An arginine, with its charged tip and long aliphatic stem, stood out on one helix of the target, an ABM domain-containing protein from Sphingomonadaceae. The site around it was paired with a 92-residue helical minibinder.

Target sequence: MMVNMKMALGMAAALAMAAPAAAAEYDGVVAHILAKPGKRDALIDAMRPLVAMKGCIDLVIAKDSQNEDGIWLTEIWASKQLHEEAAKGEVFTKALVNMRPLMVSIDQNYKTVPVFGTRLK

Starting binder: LEELIEEARELFVEAERAYFEEIIEANPNLSPEEVEKIREFFEEEIELANAPDEEFLEELEFLISIDEFIPGMGDDIEPVRETYEELLEELA

Folding the sequences together gives this model.
């Protein structure tokens, strides 16, 4: 008998007490933004600094091919907490000041839970 | 309906001020010039609470749409959201 009851319980207890490091669940956004007429390119330029937000794994800004004022955006965040921190951060706040005058609305806004992707492994 | 709109105006102002204060607290390294630009932005947003009802309701809807885009703001605007949802029911 290479393993006894006390050794087996100790190993099981150690495994149960050695909880895996909590992996933060990814946080995602898919949104559609309407720019003011003629202001879409300016709004996209105002959005460019957002790539520097801490905790943002990926940010894709795309022109809507079916609406000349529309912008599709996809965000992938390492965690909801990092996303919330970025929303109060300097990078986002400075961009928002420049973006807001060029925006009409965020007319579609979907919270997602990214499962996998090229940058998520 | 009129009472709900007036309540929404007050809550809108409170939410915008609370969000501004959180931003300033979270970013102590902002220069005085940067703080002033952010303050001016929020002061302009707050002034929209004095707009005629139709214009204000458009700004209120925009604030609600931003909440889903900007997580963490939701704690500040939850009362505004509840009042907005009541307004939508009255208008339906």
């Amino acid at each position: 008998m290479m393993v006894n009851m006390k050794m087996a319980l100790g190993m099981a207890a150690a495994l149960a007490m050695a909880a895996p490091a909590a992996a933060a669940e990814y946080d995602g956004v898919v949104a559609h933004i309407l720019a003011k007429p003629g202001k879409r390119d300016a709004l996209i330029d105002a959005m460019r600094p957002l790539v520097a937000m801490k905790g943002c794994i990926d940010l894709v800004i795309a022109k809507d091919s079916q609406n000349e004022d529309g912008i599709w955006l996809t965000e992938i965040w390492a965690s909801k907490q990092l996303h919330e921190e970025a929303a109060k951060g300097e990078v986002f706040t400075k961009a928002l000041v420049n973006m807001r005058p060029l925006m009409v609305s965020i007319d579609q806004n979907y919270k997602t839970v990214p499962v996998f992707g090229t940058r998520l492994k | 309906l009129e009472e709900l709109i007036e309540e929404a105006r007050e809550l809108f102002v409170e939410a915008e001020r609370a969000y501004f204060e959180e931003i300033i607290e979270a970013n102590p390294n902002l220069s005085p010039e940067e703080v002033e630009k952010i303050r001016e932005f929020f002061e302009e947003e707050i002034e929209l609470a004095n707009a005629p009802d139709e214009e204000f309701l458009e700004e209120l809807e925009f604030l609600i749409s931003i909440d889903e885009f900007i997580p963490g703001m939701g704690d500040d605007i939850e009362p505004v959201r509840e009042t907005y949802e009541e307004l939508l029911e009255e208008l339906a």

All structures and mutational effects described here came from computation, and none was measured experimentally.

That target arginine, Arg100, initially formed salt bridges with the binder's Glu45 and Glu59 and lay against its Phe41 and Phe62. Each variant was compared with the parent, meaning the best design up to that point.

## S65K

The S65K variant gave a large gain in predicted affinity and became the parent. Ser65, in the binder's third helix, had only grazed target Ile106 and Asn109. Lysine rested against Ile106 and made a backbone hydrogen bond to Asn109, while binder Phe69 gained contacts with target Glu75 and His83. The longer side chain probably reached a strand surface that serine could not cover.

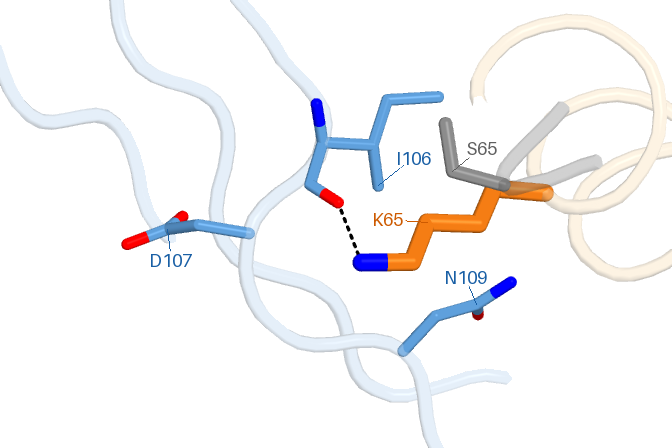
S65K beside target Ile106 and Asn109, with the old side chain gray, the new one orange and target residues blue. Here and below, any dashes link polar atoms that lie close in one sampled model; the text counts only contacts that most of the models share.

## I23V and F69I

Introduced together, I23V and F69I improved predicted binding, and both were carried forward. In the first helix, Val23 preserved the contacts with target Lys88 and Thr93. In the third, Ile69 traded target Leu73 and Glu75 for the nonpolar Ala31 and Ile106, keeping the backbone hydrogen bond to His83. Binder Glu68 also gained a hydrogen bond to target Asn109. Neither mutation was tested alone, so the credit could not be divided.

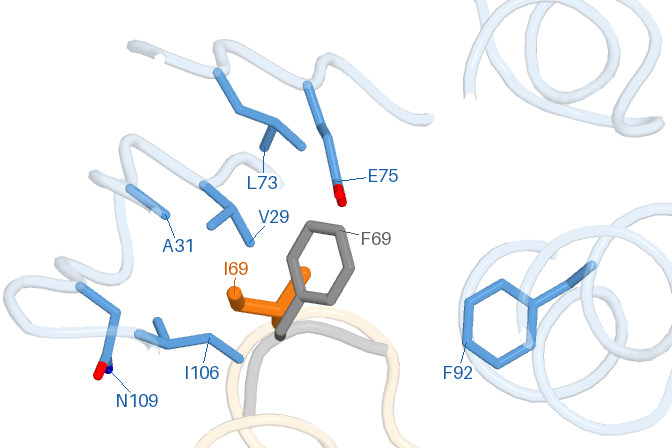
F69I among target Ala31, Leu73, Glu75 and Ile106.

## Y19H and K65W

The combination of Y19H and K65W was predicted to be strongly affinity-reducing and was dropped. Tyr19, in the first helix, had hydrogen-bonded to the backbone of target Ala87, which the shorter histidine scarcely reached. Trp65 lay against target Ser105 and Ile106 but lacked lysine's hydrogen bond to Asn109. Either lost bond could have contributed.

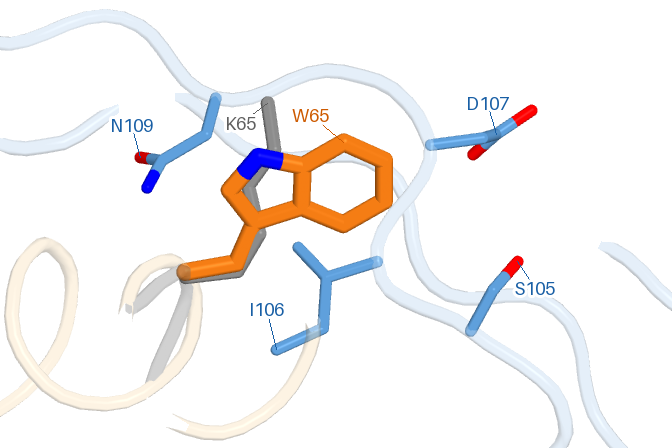
K65W beside target Ser105, Ile106 and Asn109.

## N27I

With N27I introduced, predicted affinity fell sharply, and the parent was retained. Asn27, in the loop after the binder's first helix, had hydrogen-bonded to the backbone of target Lys88 and Glu90. Isoleucine still touched target Gly89 and Glu90, but a hydrocarbon side chain cannot form such bonds, which probably explained the loss.

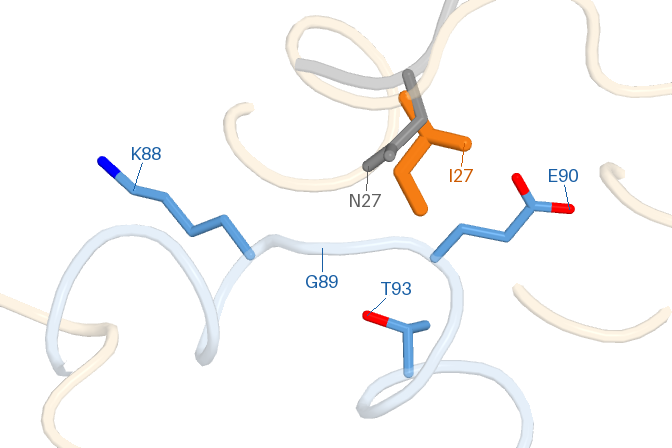
N27I beside target Lys88, Gly89 and Glu90.

## I69S

The net result of I69S was poorer predicted binding, so Ile69 stayed. Serine kept the backbone hydrogen bond to target His83 but gave up the packing against Ala31 and Ile106. A small polar group apparently left this hydrophobic patch poorly covered.

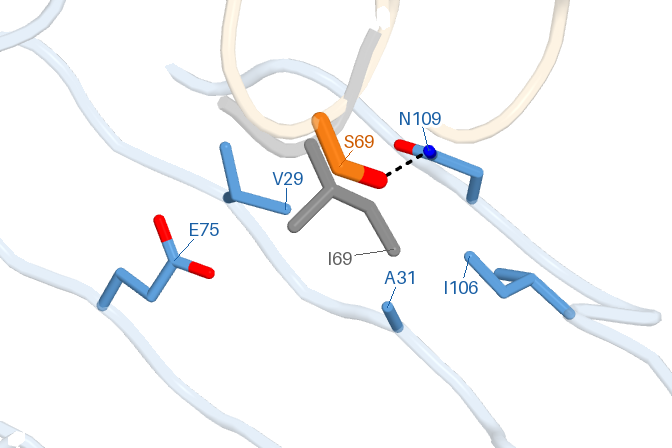
I69S near target Val29, Ala31 and Ile106.

## E22R and N27I

The variant carrying E22R and N27I showed a large loss of predicted affinity and was discarded. Glu22, in the first helix, had leaned on target Lys88, whereas arginine, positive like the lysine, hardly met it. Ile27 again lacked the bonds to the target backbone and moved onto target Thr93 and Lys94. The binder shifted, and its Tyr19 lost the bond to target Ala87. Because N27I was damaging alone, the effect of E22R remained uncertain.

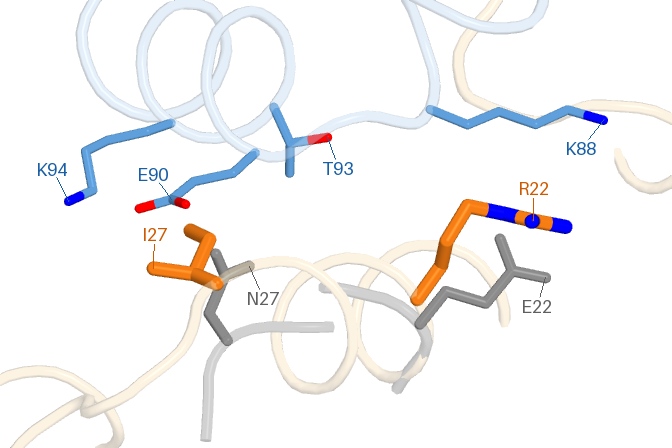
E22R and N27I near target Lys88, Glu90, Thr93 and Lys94, with the parent superimposed on the new pose.

## F62E

When introduced into the third helix, F62E severely impaired predicted binding and was not kept. Phe62 had nestled against target Arg100, Met103 and Ile106. Glutamate found no lasting contact, and the binder changed position. Although an acid might seem a natural partner for Arg100, this patch appeared to favor nonpolar packing.

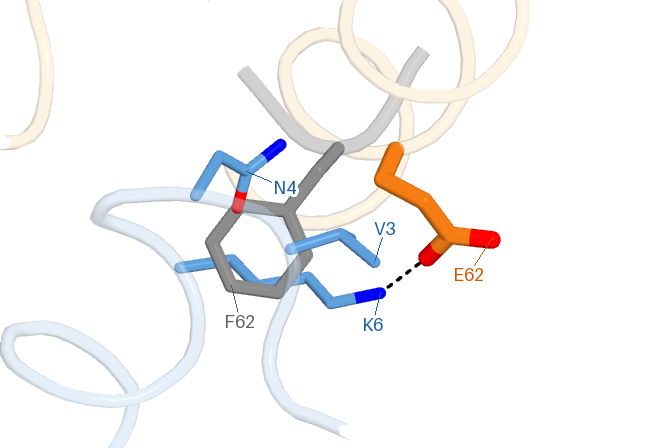
F62E with target Val3, Asn4 and Lys6, the parent superimposed on the new pose.

## V23T and N27A

Together, V23T and N27A were strongly affinity-reducing in the predictions, leaving the parent unchanged. Thr23 still met target Thr93 but lost Lys88. Ala27 touched target Glu90 without asparagine's hydrogen bonds to the backbone. This agreed with the reading of N27I, although V23T could have shared the blame.

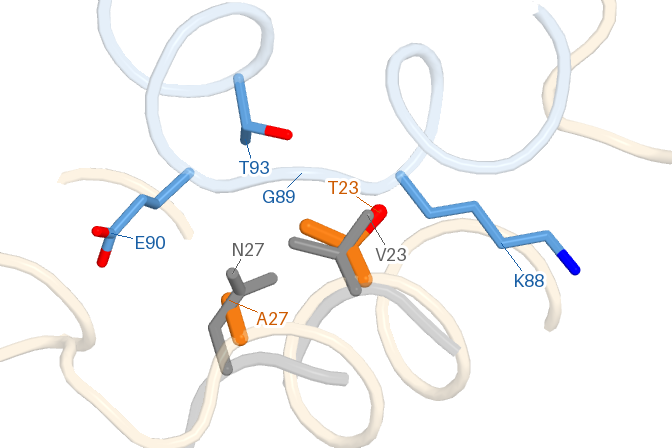
V23T and N27A beside target Lys88, Glu90 and Thr93.

## V23Q

With V23Q in place, computed affinity dropped steeply, so Val23 was retained. Glutamine kept the contacts with target Lys88 and Thr93 and even added a hydrogen bond to Thr93. Elsewhere, however, binder Glu22, Phe41 and Ile66 lost their packing with target Lys88, Leu96 and Phe92, respectively. The longer side chain may have gained its bond at the expense of the wider fit.

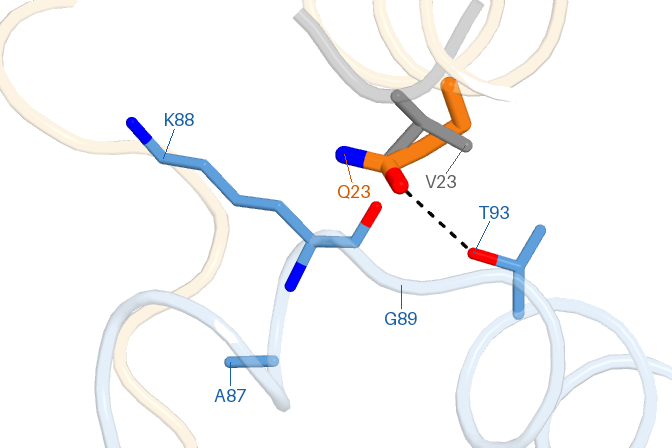
V23Q beside target Lys88 and Thr93.

## I38N

The outcome for I38N was much poorer predicted binding, and it was set aside. Ile38, in the second helix, had rested against target Thr93. The variant could not be placed reliably on the target, so its contacts were unknown, and a loss of hydrophobic support was only a possible explanation.

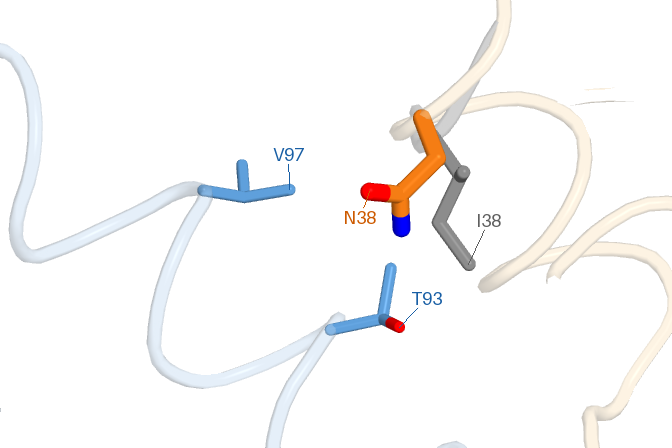
I38N near target Thr93 and Val97, with the variant superimposed on the parent's pose.

## I66R

The I66R variant brought a gain in predicted affinity and became the parent. Ile66, in the third helix, had contacted target Phe92 and Ile106, whereas arginine lay against Leu96. An arginine stem can pack with leucine, but no new salt bridge appeared, and the contacts did not clearly explain the gain.

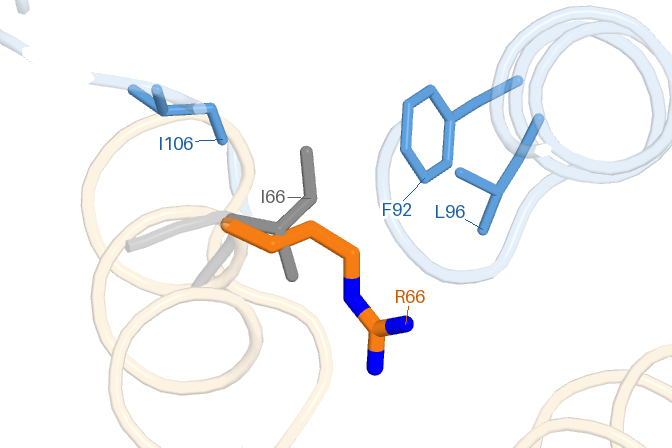
I66R among target Phe92, Leu96 and Ile106.

## I70Y

Placed in the loop after the third helix, I70Y improved modelled binding and was carried forward. Isoleucine had touched target Trp77, Ala87 and Phe92. Tyrosine gave up Trp77, kept the other two, reached target Met53 and Glu75, and hydrogen-bonded to Glu75. A ring tipped with a hydroxyl seemed well suited to a largely nonpolar pocket containing a carboxylate.

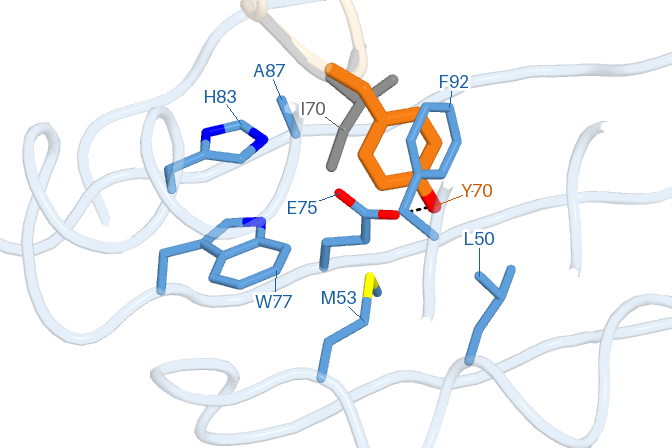
I70Y among target Met53, Glu75, Trp77, Ala87 and Phe92.

## F62D

F62D was computed to be affinity-reducing, and Phe62 stayed. In place of the ring's packing with target Arg100, Met103 and Ile106, aspartate merely brushed Val104, Ser105 and Ile106. Binder Glu45 gained a salt bridge with target Arg100, but this evidently did not compensate. Both acids thus pointed to a need for hydrophobic bulk here.

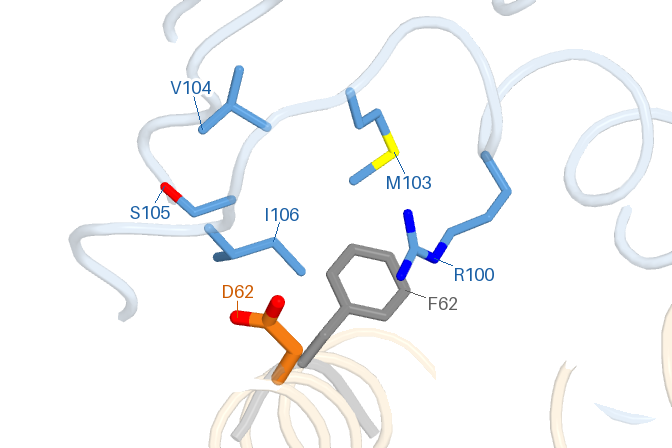
F62D beside target Arg100, Met103, Val104, Ser105 and Ile106.

## F41Y

With F41Y introduced, predicted affinity held roughly steady, and the parent was kept. Either ring, projecting from the second helix, covered target Leu96, Val97 and Arg100. Unlike that of binder Tyr70, the added hydroxyl found no hydrogen-bonding partner on the target and seemed simply to be tolerated.

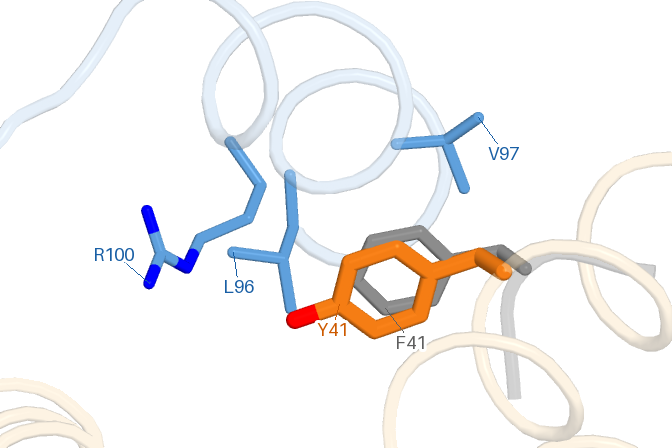
F41Y against target Leu96, Val97 and Arg100.

## R66W

On balance, R66W left predicted binding essentially unaffected, so Arg66 remained. Tryptophan extended the contact with target Leu96 to Phe92, Met99, Met103 and Ile106. Meanwhile, binder Glu68 and Tyr70 lost packing with target Asn109 and Ala87, respectively. These losses may have offset the broader hydrophobic contact.

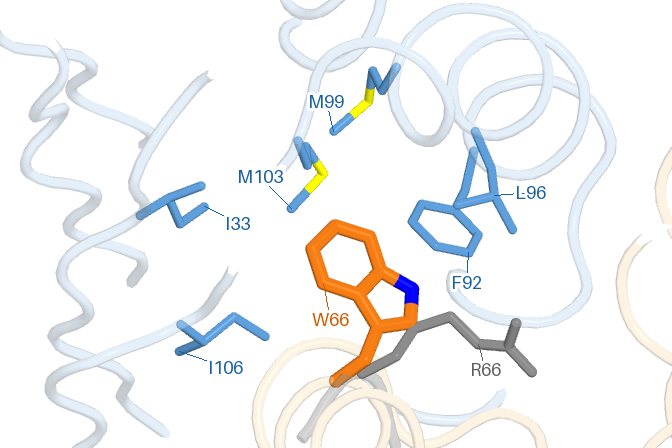
R66W among target Phe92, Leu96, Met99, Met103 and Ile106.

## E34M and F41N

The variant combining E34M and F41N, both in the second helix, suffered a large loss of predicted affinity and was dropped. Met34 still touched target Lys94 but could not reproduce glutamate's salt bridge. Asn41 kept only target Val97, losing Leu96 and Arg100, and binder Ile38 parted from target Thr93. The costs of lost charge pairing and lost packing could not be separated.

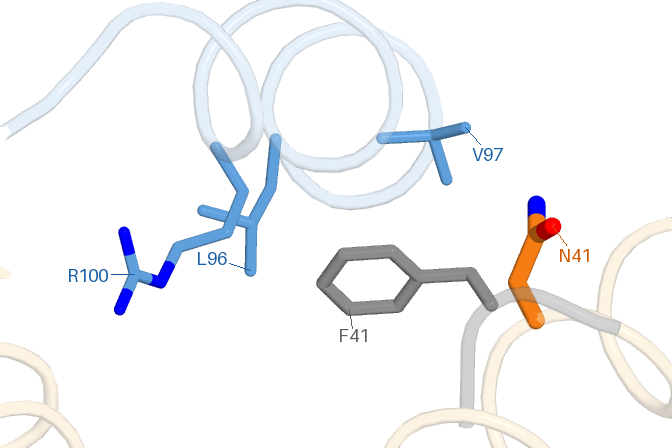
F41N near target Leu96, Val97 and Arg100.

## F42N

When introduced into the second helix, F42N had little effect on predicted binding and was not adopted. Phe42 had only skimmed target Thr93, and asparagine made no persistent contact. Unlike its neighbor Phe41, this ring appeared peripheral to the interface.

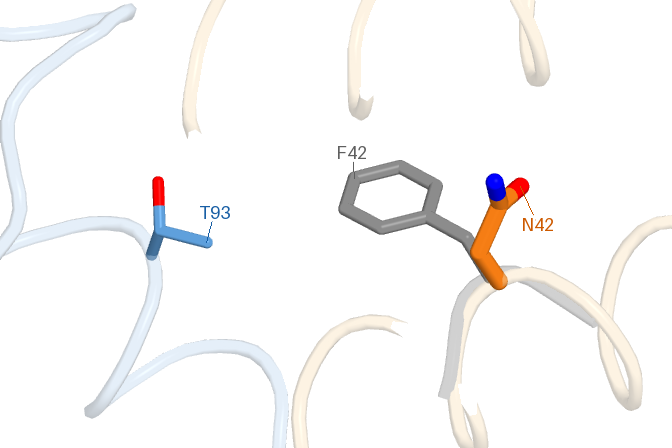
F42N near target Thr93.

## The resulting design

The best design carried I23V, S65K, I66R, F69I and I70Y. It was predicted to bind far better than the starting binder, and its interface was modelled with confidence.

Final binder: LEELIEEARELFVEAERAYFEEVIEANPNLSPEEVEKIREFFEEEIELANAPDEEFLEELEFLIKRDEIYPGMGDDIEPVRETYEELLEELA

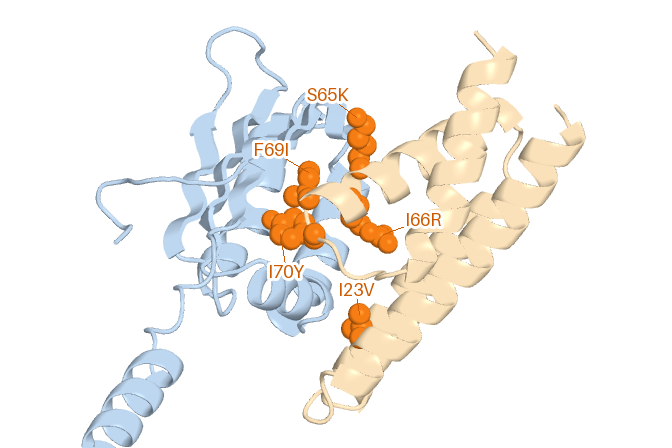
The final complex, with the target pale blue, the binder pale orange and side chains that differ from the start as orange spheres.

Along the target's helices and the adjoining turn, the predictions favored asparagine at binder position 27 to bond with the backbone, a compact nonpolar residue at 23, isoleucine at 38 and an aromatic ring at 41. Binder Tyr19 and Glu34 supplied polar contacts that seemed worth keeping, although each was changed only alongside another mutation.

In the binder's third helix and following loop, they favored phenylalanine at 62, lysine at 65 to span target Ile106 and Asn109, a hydrophobic side chain at 69, and tyrosine at 70 to reach target Glu75. Binder position 66 accepted arginine or tryptophan, and 42 tolerated the loss of its ring. The predictions argued against acids at 62, serine at 69, asparagine at 38, glutamine at 23, and giving up the hydrogen bonds of binder Asn27.